A minibinder against a Uma2 family endonuclease

The surface this binder covers belongs to a Uma2 family endonuclease from Rhodospirillales. It consists mostly of beta strands, one with an edge available for backbone pairing, bordered by loops and part of a helix. The binder, 91 residues long, meets it with two helices and a strand. All structures here, and all verdicts on whether a mutation helps, harms or preserves binding, are computed rather than measured.

Target sequence: MAEPATPDGTPMDRAAFHAWCRSHGGRYERLAGRLVAMAPERRAHVRAKQALWLALRTALAAQGSPCEALVDGLTVEAGADTDFVPDVLIDCGPAAPGDIAAARPVVVAEVLSPGSRGVDTGYKLAGYAGVDSIAHYLIVDPDRPRLIHHARAEGGTWRTALVTGGRLWLDPPGVSLDVDALYA

Starting binder sequence: MLSEEKREELLERARKVLQTILEFYGRKPTIRLEYIDSEESIDSETGEPIYEVYSIVYANGEVVFAGKARIKGKRVTFDSDDDLEILNKFR

In silico complex, binder last:
């Protein structure tokens, strides 16, 4: 359970959430209007998200892509009552330095951690699937070479695969992730 | 028409993958798949066989749904709505 930062659990709108985050230390998500403080991360978790970010950034640059890979900090607005902070994302929308939310997130990734059990992880799948621009949701195991790939299919349905190596094609934005190298 | 041996191989691969997906979400039901049917096609771009295996999915001895696994090479793919149904049942 990760609610130590919420004074009384009162639901917040997005503007109140942003104001609260500006006035309080720490990192937070908003789930169904409720604050959830984000737990400290193990070194393995940090290493995995940095490796993923670097791989995606490198792949985007090699393609001359206008999209940007980002690590930590930037929110993804998932409907009116939810704001996630994924470990890594690719934003393909117009961007300004003052932005605190992704303009057009296309790929989102979470690194698996013990603290993720304090938030209903099925809620994240449903939440990210509801963001029309998101085509890929990755759940990365930081300790073993495996990840879950949820991909938006034609017709708006979603598919799930377990990926344990090889190259993973992410289109949009049209990049290939070398899963073997990610865990090297 | 798949041989019984190939059918059993594909079903066991699908079962293991589904079990692992659920474990990523912190759920550990015992998964058993009961074969219904299968279809074989060819990936038009690579020439690789694609198998679609239909089965009754049991979680902890209970029927949850009739599901489909798409298998190409080492990759097994499920409909994410099916994953959500199991996750919601075994919160």
């Amino acid at each position: 359970m990760a609610e130590p930062a919420t004074p009384d659990g009162t639901p917040m709108d997005r503007a109140a959430f942003h104001a609260w985050c500006r006035s309080h230390g720490g990192r937070y998500e908003r789930l169904a209007g409720r604050l959830v403080a984000m737990a400290p991360e193990r070194r393995a978790h940090v290493r995995a998200k940095q490796a993923l970010w670097l791989a995606l950034r490198t792949a985007l640059a090699a393609q001359g892509s206008p999209c940007e890979a980002l690590v930590d900090g930037l929110t993804v607005e998932a409907g009116a009552d939810t704001d996630f902070v994924p470990d890594v994302l690719i934003d393909c929308g117009p961007a300004a330095p003052g932005d605190i939310a992704a303009a057009r997130p296309v790929v989102v990734a979470e690194v698996l951690s013990p603290g993720s059990r304090g938030v209903d992880t099925g809620y994240k799948l449903a939440g990210y699937a509801g963001v029309d621009s998101i085509a890929h949701y990755l759940i990365v195991d930081p300790d073993r070479p495996r990840l879950i790939h949820h991909a938006r299919a034609e017709g708006g349905t979603w598919r799930t695969a377990l990926v344990t190596g090889g190259r993973l094609w992410l289109d949009p934005p049209g990049v290939s992730l070398d899963v073997d190298a990610l865990y090297a | 028409m798949l041989s019984e041996e190939k059918r059993e191989e594909l079903l066991e691969r699908a079962r293991k993958v589904l079990q692992t997906i659920l474990e990523f979400y912190g759920r550990k039901p015992t998964i058993r798949l009961e074969y219904i049917d299968s279809e074989e096609s060819i990936d038009s771009e690579t020439g690789e066989p694609i198998y679609e295996v239909y089965s009754i999915v049991y979680a902890n001895g209970e029927v949850v749904f009739a599901g489909k696994a798409r298998i190409k090479g080492k990759r097994v793919t499920f409909d994410s709505d099916d994953d959500l149904e199991i996750l919601n049942k075994f919160r």

In the starting model, the binder's first helix lays Val17, Thr20, Ile21, Phe24 and Tyr25 over a largely nonpolar patch that includes target Leu112, Ile139, Ile148 and Leu162. Its fourth strand pairs with the target strand around Thr160, and its second helix reaches target Trp158 and Leu125. Throughout, residues numbered above 100 are the target's and the rest are the binder's. Each mutant is made from, and compared with, the best design so far, called the template.

With the starting template as the baseline, Y25T lowers predicted affinity. Tyr25, in the first helix, rests against target Thr121, Gly122 and Ile139 and hydrogen bonds to His150. Threonine only grazes the region around Thr121, and is probably too short to fill the space the ring occupies.

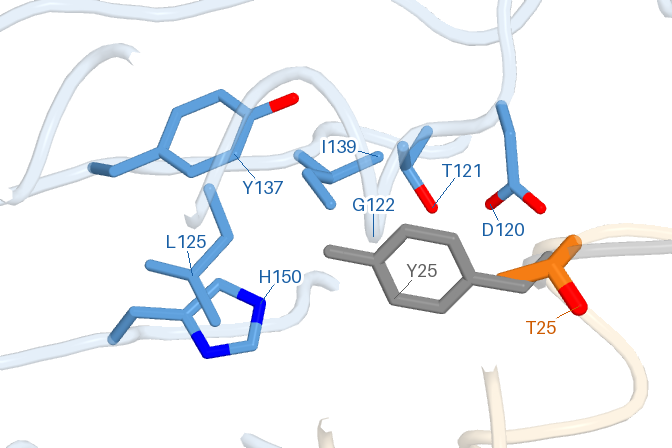
Y25T, with the old side chain in gray, the new one in orange and target residues, including Thr121, Ile139 and His150, in blue. Only one of the repeated predictions is pictured each time, with dashes for its possible hydrogen bonds; the text counts only contacts that most of the models share.

In comparison to the template, the binder carrying I21L, D79A and R91V shows a large predicted loss of affinity. Leu21 keeps the first helix's contacts with target Ile148 and Thr160, and terminal position 91 has no lasting contact in either form. Ala79, on the fourth strand, gives up a salt bridge to target Arg159, and nearby Ser80 loses its backbone bond to Trp158. Loosening here may explain the loss, although the mutations are not separated.

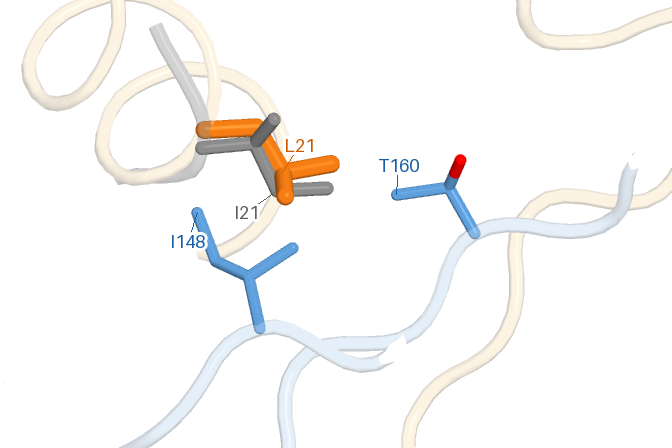
I21L beside target Ile148 and Thr160.

The likely effect of Y25S with L84T is that binding gets weaker. Serine loses the tyrosine's packing and its bond to target His150, while Thr84, in the second helix, lets go of Leu125. Both remove nonpolar bulk, and the result agrees with that of Y25T.

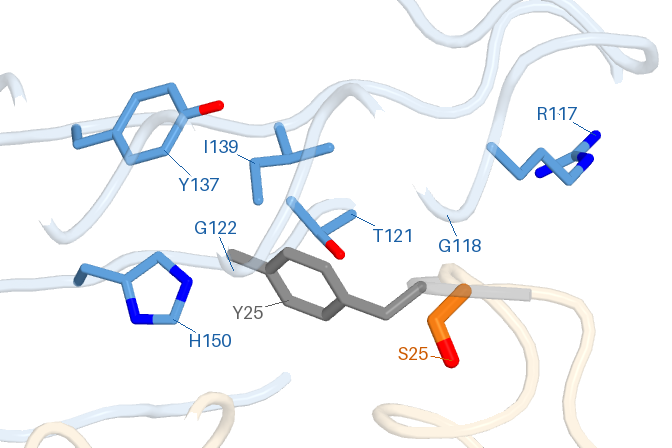
Y25S near target Thr121, Gly122, Ile139 and His150.

For F24M, predicted affinity is greatly improved over the template. Phe24, in the first helix, lies among target Leu112, Ile139, Asp141, Arg146, Leu147, Ile148 and Leu162. Methionine keeps only Leu112, Arg146, Leu147 and Ile148, but its neighbors adjust: Thr20 reaches Arg146, Tyr25 reaches Ile148, and Ile21 trades Thr160 for Leu162. A flexible nonpolar chain probably lets the helix settle better than a rigid ring does. This mutant becomes the template.

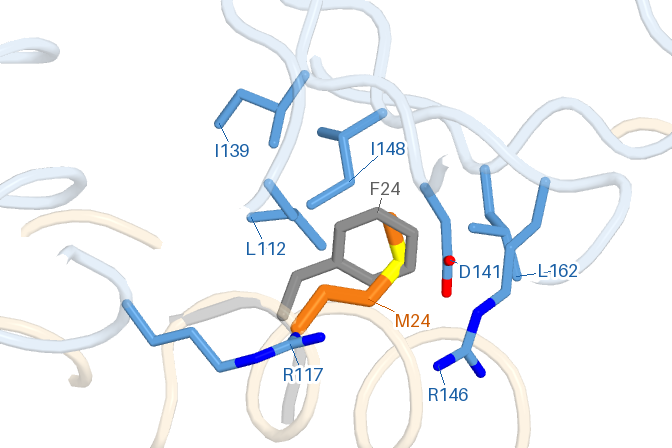
F24M among target Leu112, Ile139, Arg146 and Ile148.

With R75I and F78L, both on the fourth strand, affinity will probably increase. Arg75 lies against target Val163 and hydrogen bonds to the Gly165 backbone, whereas isoleucine sits on Val163 and Leu168, a plausible nonpolar match. Position 78 keeps its backbone bond to Thr160. Binder Lys74 gains backbone pairing with target Thr164, while Ser80 loses its pairing with Trp158. Neither mutation can be credited alone, and both are carried forward.

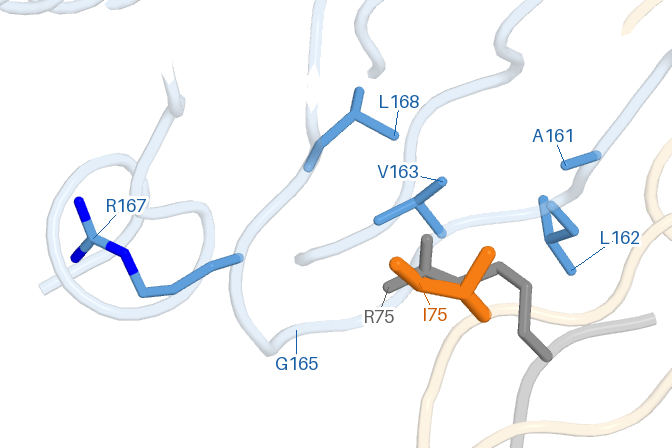
R75I beside target Val163, Gly165 and Leu168.

Relative to this new template, I21L with D82E lowers computed affinity. Ile21 spans target Ile148, Thr160 and Leu162, but leucine retains only Thr160. In the second helix, Glu82 loses the contact that aspartate makes with Thr157. Both mutants containing I21L fare poorly, which suggests that isoleucine's branching suits this site, though other mutations accompany it each time.

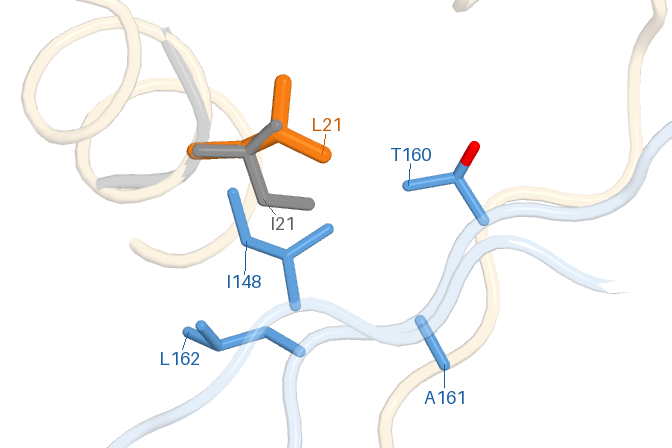
I21L with target Ile148, Thr160, Ala161 and Leu162.

The binder carrying K74T and T77L shows a large loss of modelled affinity against the template. Lys74, in the loop before the fourth strand, pairs with target Thr164 and touches Gly165; Thr74 holds neither. Leu77 keeps Ala161 and adds Arg159, but binder Val76 loses its backbone bond to Leu162 and Ile75 leaves Val163. The strand appears to peel away at one end.

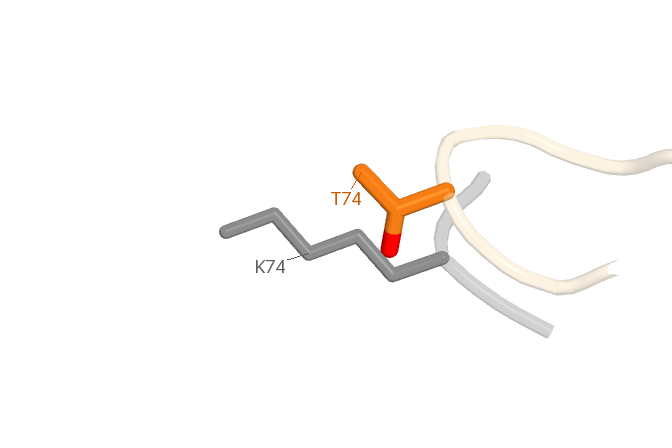
K74T, with the old binder laid onto the new pose and no target residue near enough to draw.

The expected effect of L78V with S80D is that binding gets neither stronger nor weaker. Val78 preserves the bond to target Thr160, as is reasonable for a main-chain contact. Asp80, at the start of the second helix, drops a backbone hydrogen bond to Arg159 at no evident cost. As with any tie, the template stays.

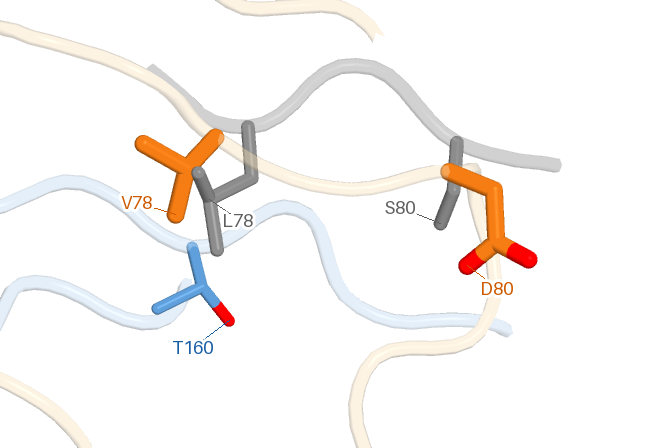
L78V and S80D with target Thr160.

For M24E with K74T, predicted affinity is diminished versus the template. Glu24 forms a salt bridge with target Arg146, but it also sits near the negative Asp141 and loses Leu112, while binder Tyr25 comes off Ile139 and Ile148. This time Thr74 keeps the backbone pairing with Thr164, so suspicion falls on the charge at position 24. A salt bridge need not repay repulsion and lost packing.

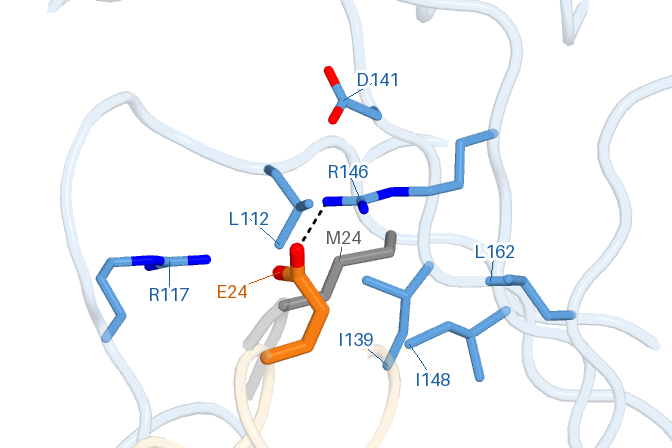
M24E among target Leu112, Asp141, Arg146 and Ile148.

With E23V, affinity will probably stay put. Neither glutamate nor valine at this first-helix position makes a persistent target contact in this comparison, so there seems little to gain or lose.

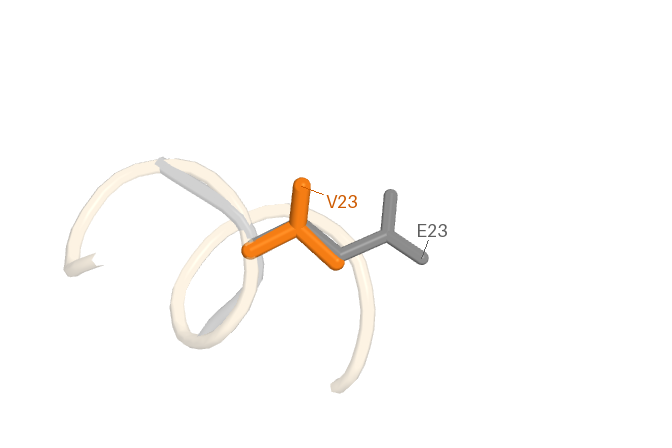
E23V, with no target residue close enough to be shown.

Taking the template as the baseline, D83I with L84R leaves predicted affinity level. In the second helix, Asp83 hydrogen bonds to the backbone of target Trp158 and Thr160, whereas isoleucine simply rests on Thr160. Arg84 keeps Leu125, presumably through the nonpolar stem of its side chain, and swaps Trp158 for Ala126. Binder Ser80 regains its backbone pairing as Lys74 loses its own, so the changes may cancel.

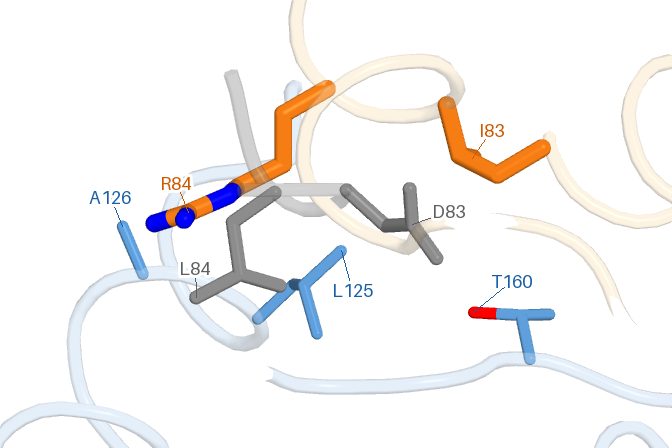
D83I and L84R near target Leu125, Ala126 and Thr160, with the old binder laid onto the new pose.

Compared with the template, the S80V mutant shows no change in computed affinity. The backbone bond to target Arg159 goes, and valine only brushes Trp158. Elsewhere Met24 picks up Leu147 and Thr77 picks up Arg159. Serine appears dispensable here.

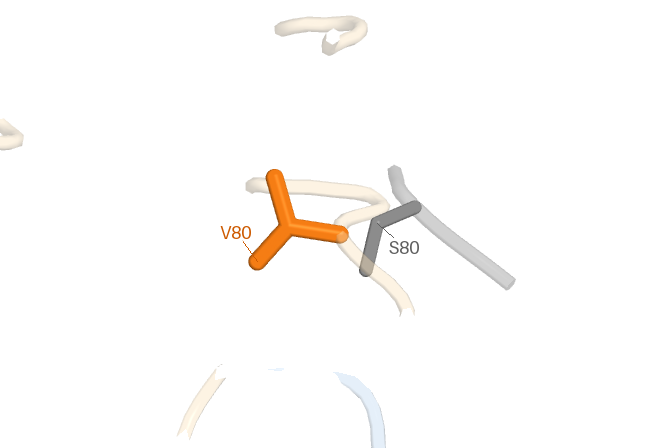
S80V, with no target residue within drawing range.

The likely effect of T20F, D81L and D83N together is that binding stays about as strong. Phe20 adds target Ile148 to the threonine's contacts with Arg146 and Leu162, but Ile21 loses Ile148 and Leu162, and Met24 loses Leu112. In the second helix, Leu81 and Asn83 surrender the aspartates' hydrogen bonds and merely skim the area around Trp158. The larger ring may redistribute packing more than add to it.

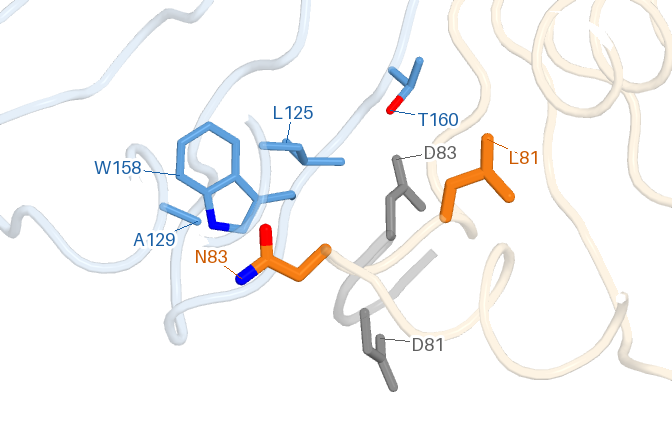
D83N and D81L near target Leu125, Trp158 and Thr160, with the old binder laid onto the new pose.

For M24Y, I75V and D82L, modelled affinity falls below the template's. Tyr24 keeps target Leu112 and Ile148 but leaves Arg146 for Thr121 and Ile139, while Ile21 loses Leu162 and Tyr25 loses Ile148. The shorter Val75 no longer reaches Leu168, and position 82 moves from Thr157 to Thr160. The cause is not isolated, but a ring at position 24 again seems to hinder its neighbors.

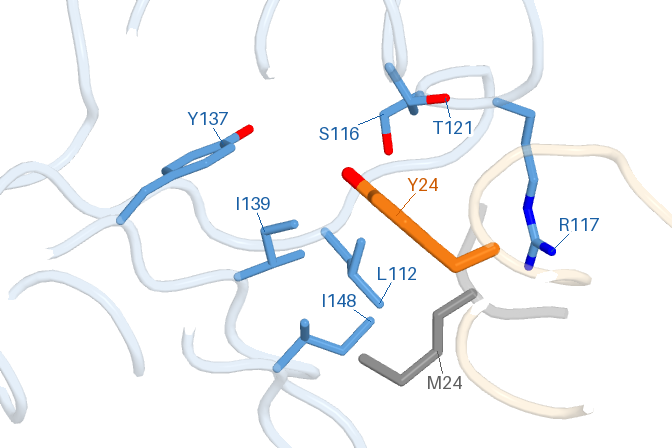
M24Y among target Leu112, Thr121, Ile139 and Ile148.

Given V17A, L78F and D83V, affinity will probably increase. Ala17, in the first helix, still touches target Leu162, and the restored Phe78 keeps the backbone bond to Thr160. Val83 exchanges the aspartate's hydrogen bonds for simple packing against Thr160. Meanwhile Ser80 recovers its pairing with Trp158, Thr77 meets Arg159 and Met24 meets Leu147. Similar contacts return in the neutral mutant containing D83I, so they do not fully explain the gain. All three mutations enter the template.

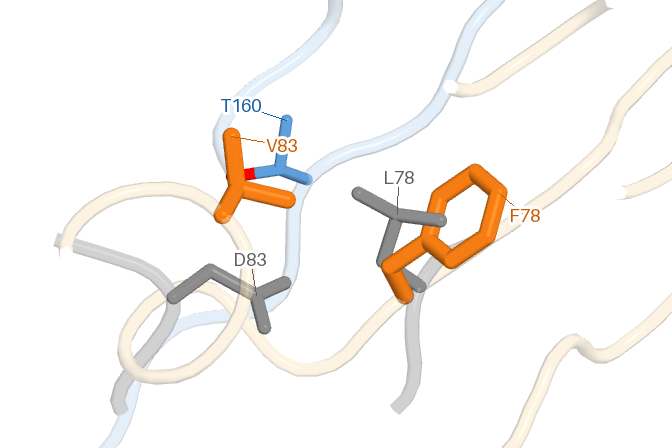
D83V and L78F beside target Thr160, with the old binder laid onto the new pose.

Against the updated template, T77D with S80F keeps predicted affinity at baseline. On the fourth strand, Asp77 turns a packing contact with target Arg159 into a salt bridge. Phe80 keeps the backbone pairing with Trp158, loses the serine's other hydrogen bonds and reaches Leu125 and His150, while binder Leu84 loses Leu125. This looks like an even exchange.

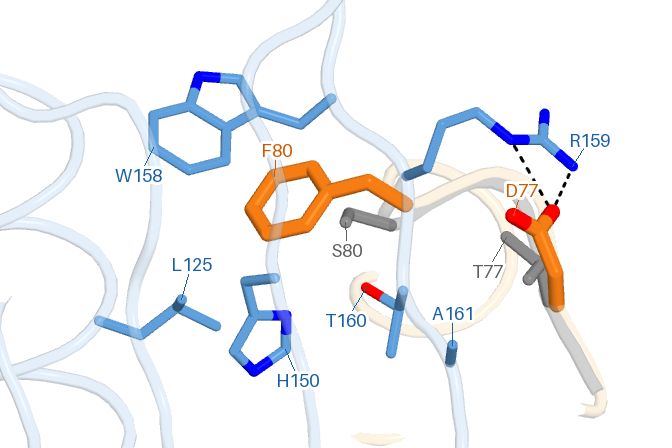
S80F and T77D with target Leu125, His150, Trp158 and Arg159.

The binder carrying Y25F, L84F and L87A shows no expected change in affinity from the template. Lacking the hydroxyl, Phe25 loses the bond to target His150 and lies against Val119, Asp120 and Ile148. Phe84 keeps Leu125 and spreads onto Thr121 and His150, which the tyrosine has vacated, so one ring may compensate for the other. Position 87, in the second helix, hardly engages the target before or after.

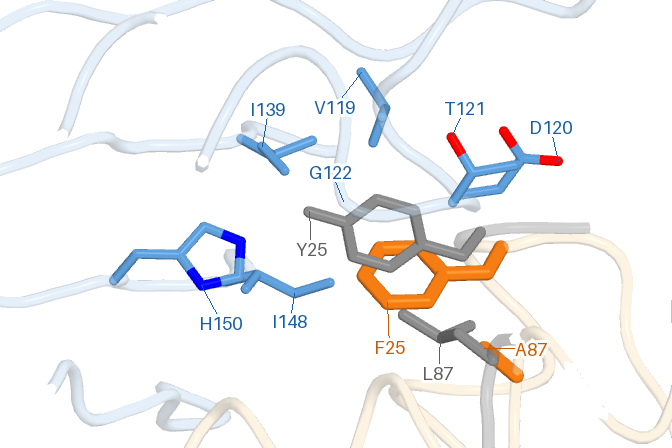
Y25F and L87A near target Val119, Asp120, Ile148 and His150.

The predicted effect of T20I, I75R and S80V is neither stronger nor weaker binding. Ile20 keeps target Arg146 and Leu162. Arg75 leaves Val163 for Ala161 and a hydrogen bond to His149, and Val80 retains the backbone pairing with Trp158 without the serine's other bonds. Isoleucine at position 75 thus appears replaceable in this setting.

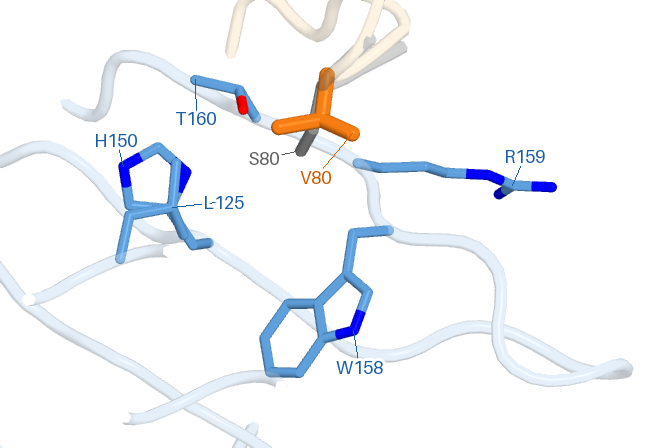
S80V beside target Trp158, Arg159 and Thr160.

The best design overall is the template reached with V17A, L78F and D83V. It differs from the start by V17A, F24M, R75I and D83V, position 78 having returned to phenylalanine. It is predicted to bind far better than the start, and its interface is modelled with confidence.

Final binder sequence: MLSEEKREELLERARKALQTILEMYGRKPTIRLEYIDSEESIDSETGEPIYEVYSIVYANGEVVFAGKARIKGKIVTFDSDDVLEILNKFR

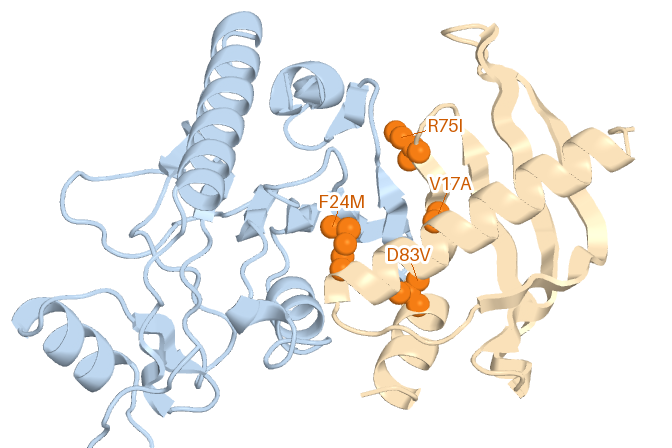
The whole final complex, with the target in pale blue, the binder in pale orange and the side chains that differ from the start as orange spheres.

The predictions favor a first helix that fits closely over the target's nonpolar patch around Ile148 and Leu162. Methionine at binder position 24 is the clearest preference, since it is tested alone. Position 25 does best with an aromatic ring, such as the tyrosine that reaches target His150, and position 21 with isoleucine, on less direct evidence. Alanine suffices at 17.

They also favor backbone pairing from binder positions 74 to 80 along target Thr164 to Trp158. Side chains there are freer: isoleucine works at 75, several nonpolar residues at 78, and quite different ones at 80. In the second helix, valine at 83 and leucine at 84 cover target Thr160 and Leu125. The changes to avoid are a small polar residue at 25 and, judging partly from combined mutations, a ring or negative charge at 24, leucine at 21, removal of Asp79, and anything that lifts the binder's strand off the target's edge.